Designing an antibody Fv against a Myxococcota glutaredoxin

The target is a glutaredoxin from Myxococcota, or possibly one domain of it, belonging to a family of small redox proteins. The site takes in the target's N-terminus, a stretch of helix, neighboring strands and the C-terminal helix. All structures here are computed, so every effect on binding is a prediction rather than a measurement.

Target sequence: MKLALYKYDTCGYCARVLRTIRSMGLEDRIELRDVLRDPARREELFEARGRGTVPVLRIEDDAGAVRWMGESRDIVTWLETTFG

Starting Fv: VH: EVQLVQSGAEVKKPGESLKISCQAFGYTFTDYRIEWIRQMPGQGLEWIGLIRTWKGKINYNENFKGQATLSADKSSSTAYLQWSSLKASDTAMYFCARLGLETGGPGAFAYWGQGTMVTVSS VL: DVVMTQTPLSLPVTPGEPASISCTSGQSLVRSDGNNYLHWYLQKPGQSPKLLIYKASNRASGVPDRFSGSGSGTDFTLKISRVEAEDVGVYFCSQQVKPPYTFGQGTKLEIK

Modelled complex:
């Protein structure tokens, strides 16, 4: 699977997800995509979801199917369920 | 397609040790933890523990701590369950399992090995 | 440990009739995402368990629509609208909220 987190540095909800990633030792498994530093990443997010709200976890399975998960609570629960 | 293939049935005597394998196919082994569940004859299912294949960190069911040892070999995509000093009460079917992700039942044991029957008799 | 209680433990059913299995947990199975982490498995004779229903109400891939799950919190139900001969086996509910992950005792469904 391939995982990417869409975020920006001053986002409080993103910080919650990032703390969970760090506490679980997942830094090497999740690509960080900064939507303020890289406009292409913001464009990707808008194209996929119809809005630029972060955090969003992009989940690509081994068959290439992609899920775009918003809401920091949902992302944290997913990380804990999948890797906890 | 995702498959978990376990080693064959074993007949053991009390006090002997056990090592059973679970080889993963059809996915990236180090992306998913491997769960172990046992079923004593005619009885329900007991969760033994899990191993995080990417870092080797393990959670054990407290009832099996000190008896069960989980390990994983990244190079062969194989998880192992070891059991020290078997008792007759350890006679069971032993399963490995993996969580589903998307269409395969996310958050549940969507994939199961075929099971390994272990018979411990004096 | 989260205790999972199934009723009935034995369920003889005439083919074509409905069946219903209850699962009760000792604690709420709702996680912070609002989902119930309660799953149903079927173990047919001589086989490994197979996932039927995940997160209380979602059918796993390839599971016929005669199977449905419902409930929330601590009380859950699996229903089979019309039992077929291939549905024979032991049904387990399971929680995946808190380790150790635990299973109900099983409900043996038999054709009568």
């Amino acid at each position: 699977m391939k995982l990417a987190l869409y975020k920006y540095d001053t986002c409080g909800y993103c910080a919650r997800v990032l703390r969970t990633i760090r506490s679980m030792g997942l830094e090497d498994r999740i690509e960080l995509r900064d939507v303020l530093r890289d406009p292409a990443r913001r464009e990707e997010l808008f194209e996929a979801r119809g809005r630029g709200t972060v955090p969003v976890l992009r989940i690509e399975d081994d068959a290439g199917a992609v899920r775009w998960m918003g809401e920091s609570r949902d992302i944290v629960t997913w990380l804990e369920t999948t890797f906890g | 397609e995702v498959q978990l293939v376990q080693s064959g049935a074993e007949v053991k005597k009390p006090g002997e040790s056990l090592k059973i394998s679970c080889q993963a196919f059809g996915y990236t082994f180090t992306d998913y933890r491997i769960e172990w569940i046992r079923q004593m004859p005619g009885q329900g299912l007991e969760w033994i523990g899990l191993i995080r294949t990417w870092k080797g960190k393990i959670n054990y069911n407290e009832n099996f701590k000190g008896q069960a040892t989980l390990s994983a070999d990244k190079s062969s995509s194989t998880a192992y369950l070891q059991w020290s000093s078997l008792k007759a009460s350890d006679t069971a079917m032993y399963f490995c399992a993996r969580l589903g992700l998307e269409t395969g039942g996310p958050g549940a044991f969507a994939y199961w090995g075929q099971g390994t029957m272990v018979t411990v008799s004096s | 440990d989260v205790v999972m209680t199934q009723t009935p433990l034995s369920l003889p059913v005439t083919p074509g009739e409905p069946a219903s299995i209850s699962c009760t947990s000792g604690q709420s199975l709702v996680r912070s995402d609002g989902n119930n982490y309660l799953h149903w498995y079927l173990q047919k004779p001589g086989q490994s368990p197979k996932l039927l229903i995940y997160k209380a109400s979602n059918r796993a891939s390839g599971v016929p629509d005669r199977f449905s799950g419902s409930g929330s919190g601590t009380d859950f139900t699996l229903k089979i609208s019309r039992v077929e001969a291939e549905d024979v086996g032991v049904y387990f509910c399971s929680q995946q909220v808190k380790p150790p992950y635990t299973f109900g005792q099983g409900t043996k469904l038999e054709i009568k």

Antibody residues are marked HC (heavy chain) or LC (light chain), and numbering runs sequentially along each chain. Each candidate is built on and compared with the template, the best design so far.

1. LC R31D changes a CDR-L1 arginine that rests on target Thr77, hydrogen-bonds to Thr81 and forms a salt bridge with Glu80. The change is predicted to be strongly deleterious, and the template stays. No reliable pose emerges. Aspartate probably lacks the reach to cover the threonines, and it brings negative charge toward Glu80.

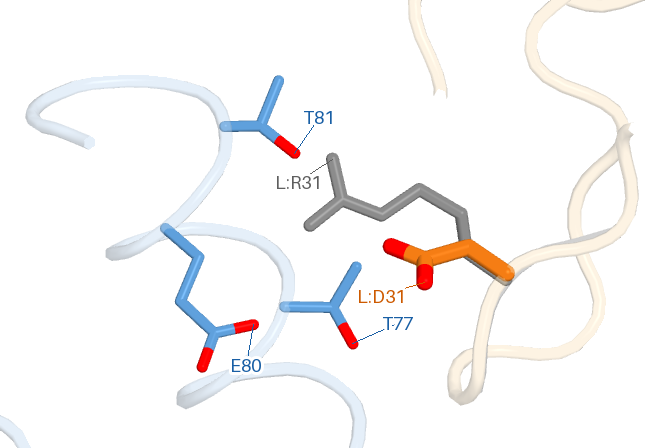
LC R31D is overlaid on the earlier pose near Thr77, Glu80 and Thr81, with the old side chain gray, the new one orange and target residues blue. Dashes in these pictures mark polar contacts in a single prediction; the discussion ignores those that don't recur across predictions.

2. HC L101G replaces a CDR-H3 leucine nestled against target Met1, Ile59, Asp61 and Trp78. Predicted binding is greatly reduced, so the leucine stays. The variant cannot be placed with confidence, plausibly because glycine leaves this largely hydrophobic patch uncovered and loosens the loop.

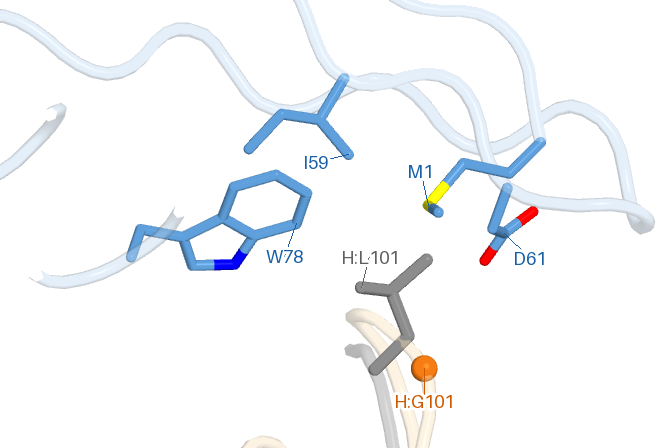
HC L101G is shown with target Met1, Ile59, Asp61 and Trp78.

3. In CDR-H1, HC Y32R alters a tyrosine that lies against target Met1. This candidate is expected to reduce affinity sharply and is set aside. Its pose is uncertain, but a flexible, charged side chain is likely a poor substitute for an aromatic ring beside methionine.

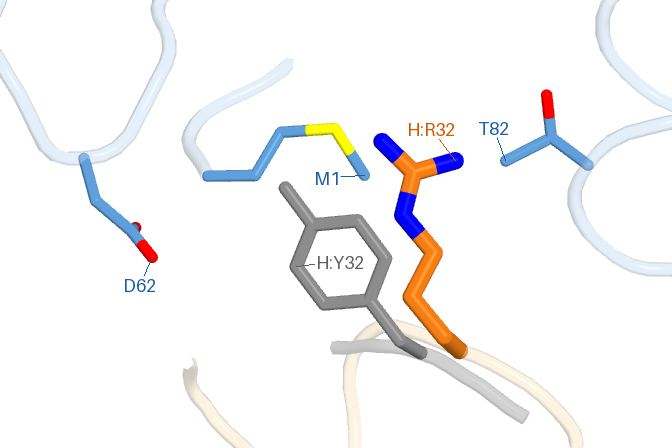
HC Y32R appears with target Met1, Asp62 and Thr82.

4. HC E102L changes a CDR-H3 glutamate that packs against target Arg67. It is predicted to be highly beneficial, and this candidate becomes the template. Leucine keeps the Arg67 contact and also reaches target Ile59, Asp61 and Ala65. The glutamate had no modeled salt bridge to give up, so trading its charge for nonpolar surface probably improves packing at little cost.

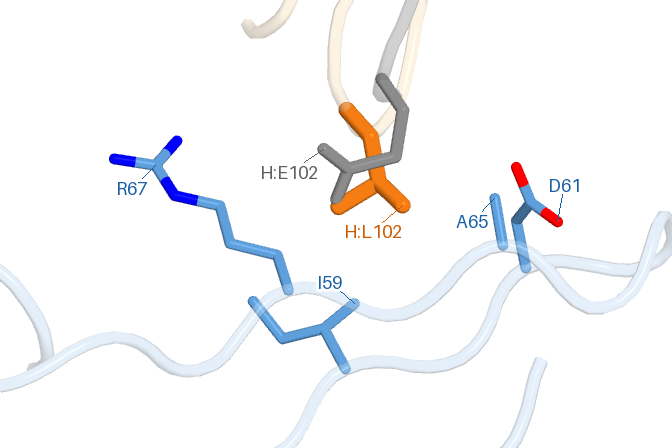
HC E102L is shown with target Ile59, Asp61, Ala65 and Arg67.

5. HC G26I adds a branched side chain to a CDR-H1 glycine that only grazes target Asp62. Predicted binding is essentially unchanged, and the glycine is kept. Isoleucine makes no lasting contact, suggesting that the position lies at the fringe of the interface.

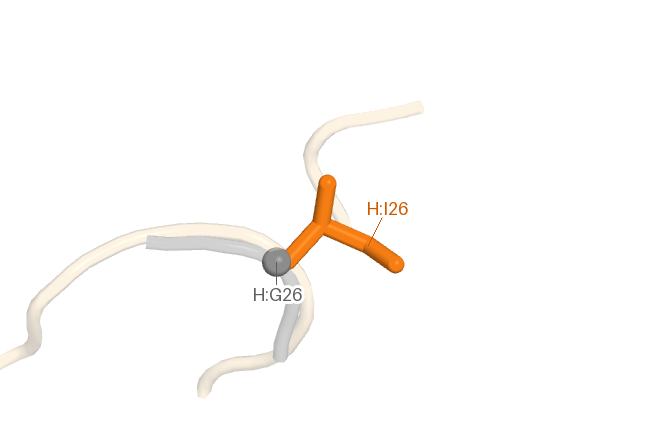
HC G26I is shown with no target residue near enough to draw.

6. LC R31Y changes the CDR-L1 arginine, which in the current template lies along target Thr77 and Thr81 without its earlier salt bridge. The prediction is strongly deleterious, and arginine remains. Tyrosine retains the packing and hydrogen-bonds to target Glu80, but LC Ser32 loses its hydrogen bond to Thr77. Taken with the aspartate result, this suggests that a long, flexible, positive side chain suits this acidic helix.

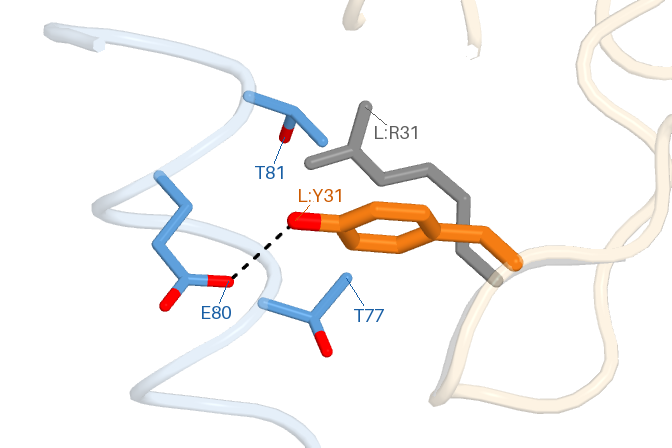
LC R31Y appears with target Thr77, Glu80 and Thr81.

7. HC G26Q puts a polar side chain on the glycine that brushes target Asp62. The change is predicted to be neutral and is not carried forward. Like isoleucine, glutamine finds no steady partner, so side-chain chemistry seems to matter little here.

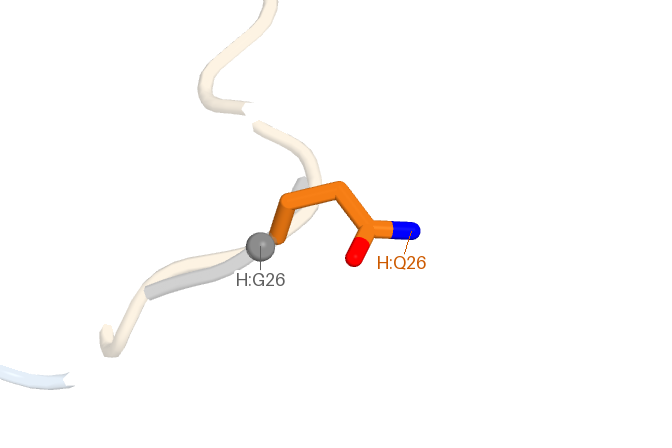
HC G26Q is shown with no target residue in drawing range.

8. LC A60F enlarges a CDR-L2 alanine that has no stable target contact. Predicted binding is reduced, and the template stands. Phenylalanine does not engage the target either. Elsewhere, HC Leu101 loses contact with target Ile59, while HC Lys55 gains a hydrogen bond to the Met24 backbone. Any effect is presumably indirect, and the contacts do not settle its cause.

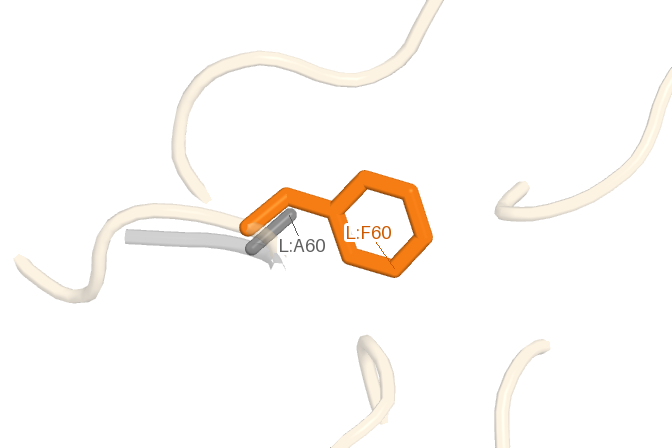
LC A60F is shown without any nearby target residue.

9. LC D33R reverses the charge of a CDR-L1 aspartate sitting against target Asp74 and Thr77. The candidate is expected to reduce affinity and is dropped. Arginine forms a salt bridge with Asp74 but gives up the original packing, and LC Ser32 now rests on Thr77 instead of hydrogen-bonding to it. The loop's close fit may be worth more than the new charge pair.

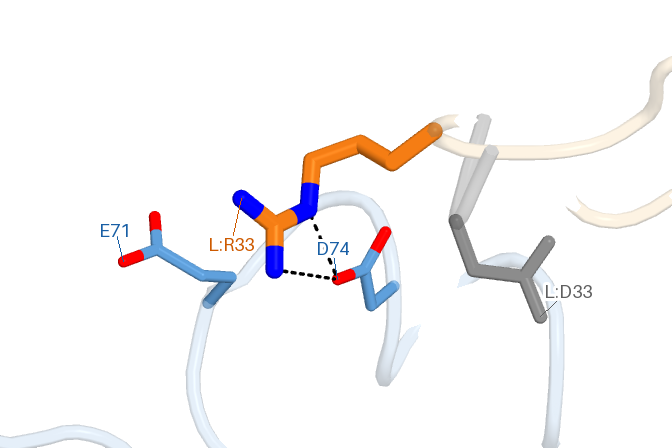
LC D33R is shown near target Glu71 and Asp74, with the old binder overlaid on the new pose.

10. HC R52Y replaces a CDR-H2 arginine that hydrogen-bonds to the backbone of target Phe83 and Gly84. This is predicted to be deleterious, so arginine is retained. Tyrosine packs against target Thr82, Phe83 and Gly84, and the pose shifts. HC Thr28, Trp54 and Lys55 gain contacts, but the HC Arg33 bond to Gly84, the HC Asp31 backbone bond to Arg29 and the HC Leu102 contact with Ile59 disappear. The carbonyl oxygens at the target's C-terminal end probably favor a positively charged donor over a ring.

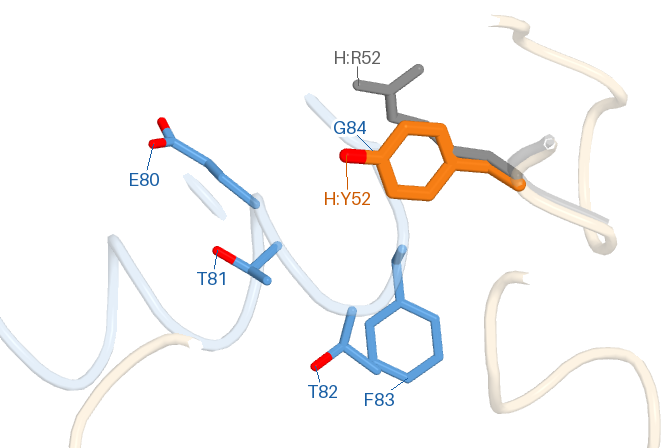
HC R52Y is shown along target residues Glu80 to Gly84, with the old binder overlaid on the new pose.

11. LC Y37N shortens a CDR-L1 tyrosine that leans on target Thr77 and Thr81. Predicted binding is much reduced, leaving the template as it is. Asparagine makes no steady contact, while LC Arg31 loses its packing on Thr81 and LC Asp33 its packing on Thr77. The ring appears both to cover the helix and to support its neighbors.

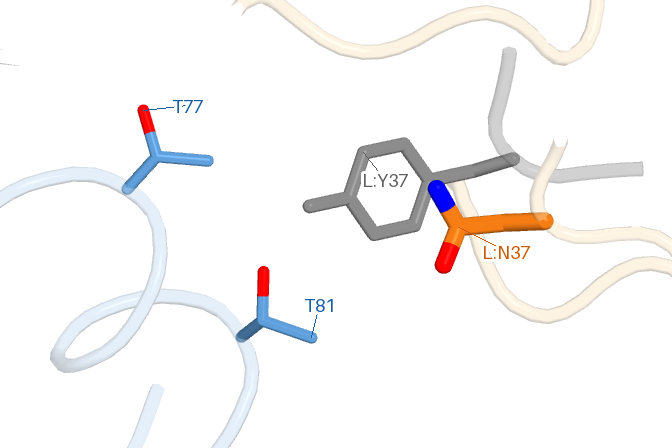
LC Y37N appears with target Thr77 and Thr81.

12. HC D31Y changes a CDR-H1 aspartate that packs on target Met1, hydrogen-bonds to its backbone and forms a salt bridge with Arg29, while lying near the like charge of Asp62. Affinity is expected to fall, and aspartate stays. Tyrosine packs on Met1 and Arg29 and keeps a bond from its own backbone to Arg29. However, the salt bridge and the Met1 hydrogen bond vanish, and HC Trp54 leaves Arg29. Those losses apparently outweigh any relief of repulsion.

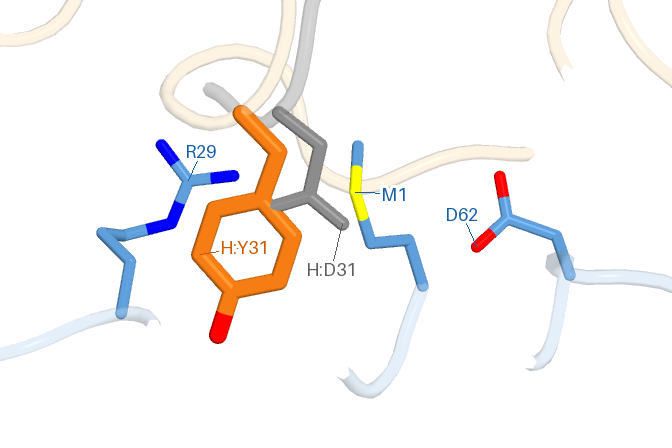
HC D31Y is shown with target Met1, Arg29 and Asp62.

13. HC D31I puts a nonpolar, branched residue in place of the same aspartate between target Met1 and Arg29. It is predicted to be strongly deleterious and is discarded. No dependable pose is found. Like tyrosine, isoleucine cannot replace the carboxylate's interactions, and its branching may also crowd the backbone.

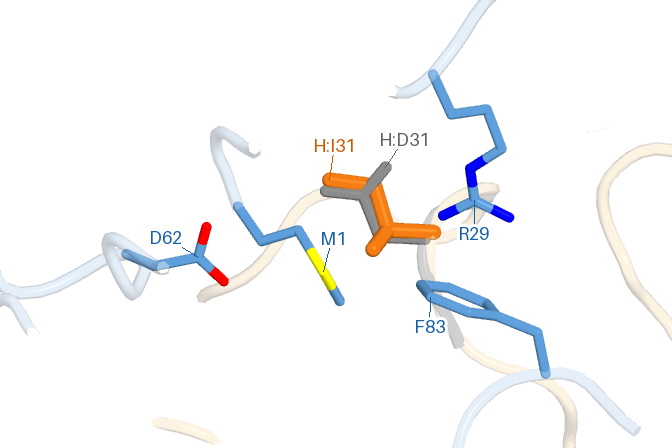
HC D31I is overlaid on the earlier pose near target Met1, Arg29, Asp62 and Phe83.

14. LC P99K replaces a CDR-L3 proline with no lasting target contact. Predicted binding is improved, and the lysine joins HC Leu102 in the new template. It only just reaches target Gly84, while HC Lys55 gains a hydrogen bond to the Met24 backbone. That bond also appears in poorer candidates, so it is a weak explanation. Attraction to the target's C-terminal carboxylate or a more relaxed loop might contribute.

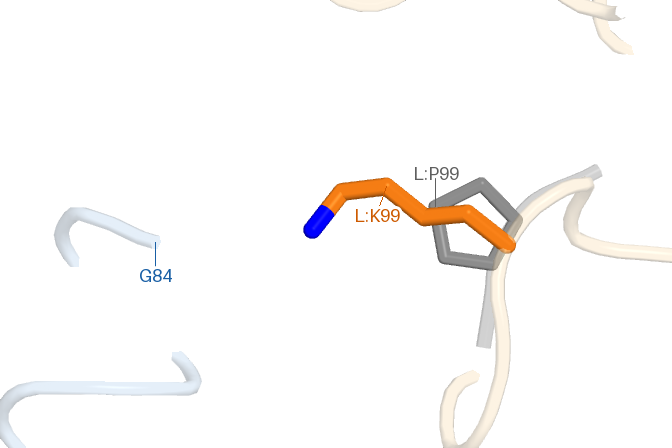
LC P99K is shown with target Gly84.

15. HC L102G removes the CDR-H3 side chain that covers target Ile59, Asp61, Ala65 and Arg67. A large reduction in affinity is expected, so leucine is kept. Glycine holds none of these contacts. With glutamate also inferior, the position seems to need nonpolar bulk, and removing the charge is not enough.

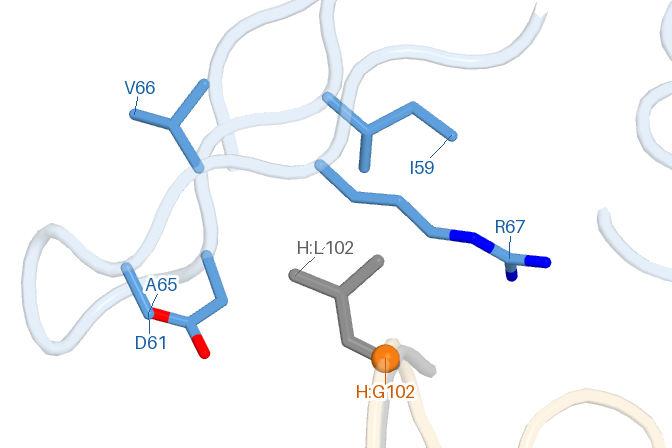
HC L102G appears with target Ile59, Asp61, Ala65, Val66 and Arg67.

16. HC F109L trims a CDR-H3 phenylalanine that makes no steady target contact. The change is predicted to be beneficial and is adopted. Leucine also stays clear of the target, but HC Arg33 gains a hydrogen bond to the backbone of target Thr81, and HC Leu99 now packs on Thr82. A smaller residue at the base of the loop may let these side chains settle closer.

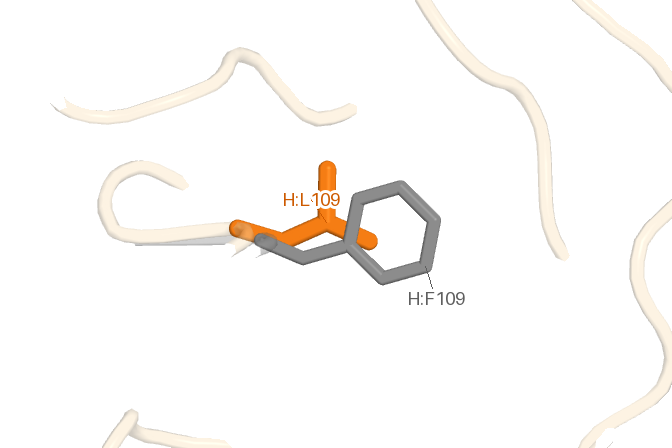
HC F109L is shown with no target residue close enough to draw.

The best design carries HC E102L, LC P99K and HC F109L. Its modeled interface is confident, and predicted binding is greatly improved over the start.

Final Fv: VH: EVQLVQSGAEVKKPGESLKISCQAFGYTFTDYRIEWIRQMPGQGLEWIGLIRTWKGKINYNENFKGQATLSADKSSSTAYLQWSSLKASDTAMYFCARLGLLTGGPGALAYWGQGTMVTVSS VL: DVVMTQTPLSLPVTPGEPASISCTSGQSLVRSDGNNYLHWYLQKPGQSPKLLIYKASNRASGVPDRFSGSGSGTDFTLKISRVEAEDVGVYFCSQQVKKPYTFGQGTKLEIK

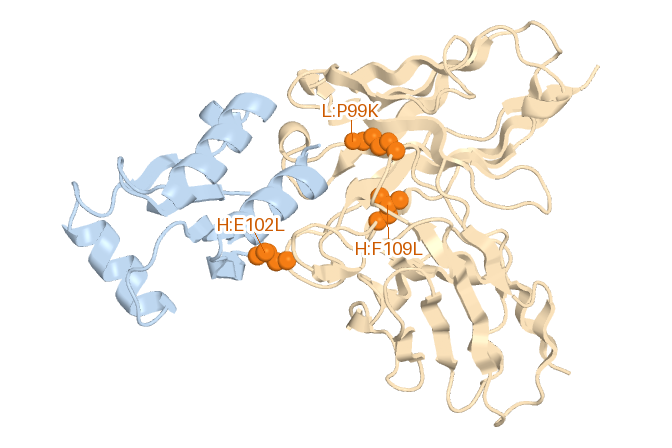
The final complex has the target in pale blue, the binder in pale orange and the changed side chains as orange spheres.

The predictions favor a hydrophobic center, with leucines at HC 101 and 102 covering the surface around target Ile59, Trp78 and Ala65, and the ring of HC Tyr32 against Met1. Around it they favor specific polar partners: HC Asp31 for target Met1 and Arg29, and HC Arg52, alongside HC Arg33, for the C-terminal backbone. On the helix bearing target Thr77 and Thr81, they prefer the long LC Arg31, the short LC Asp33 and the aromatic LC Tyr37. Lysine at LC 99 and leucine at HC 109 are predicted to help with little or no direct contact, while HC 26 appears indifferent. The models argue against shrinking the packing residues, reversing charges in CDR-L1, adding bulk at LC 60, or trading the charged anchors for rings or nonpolar side chains.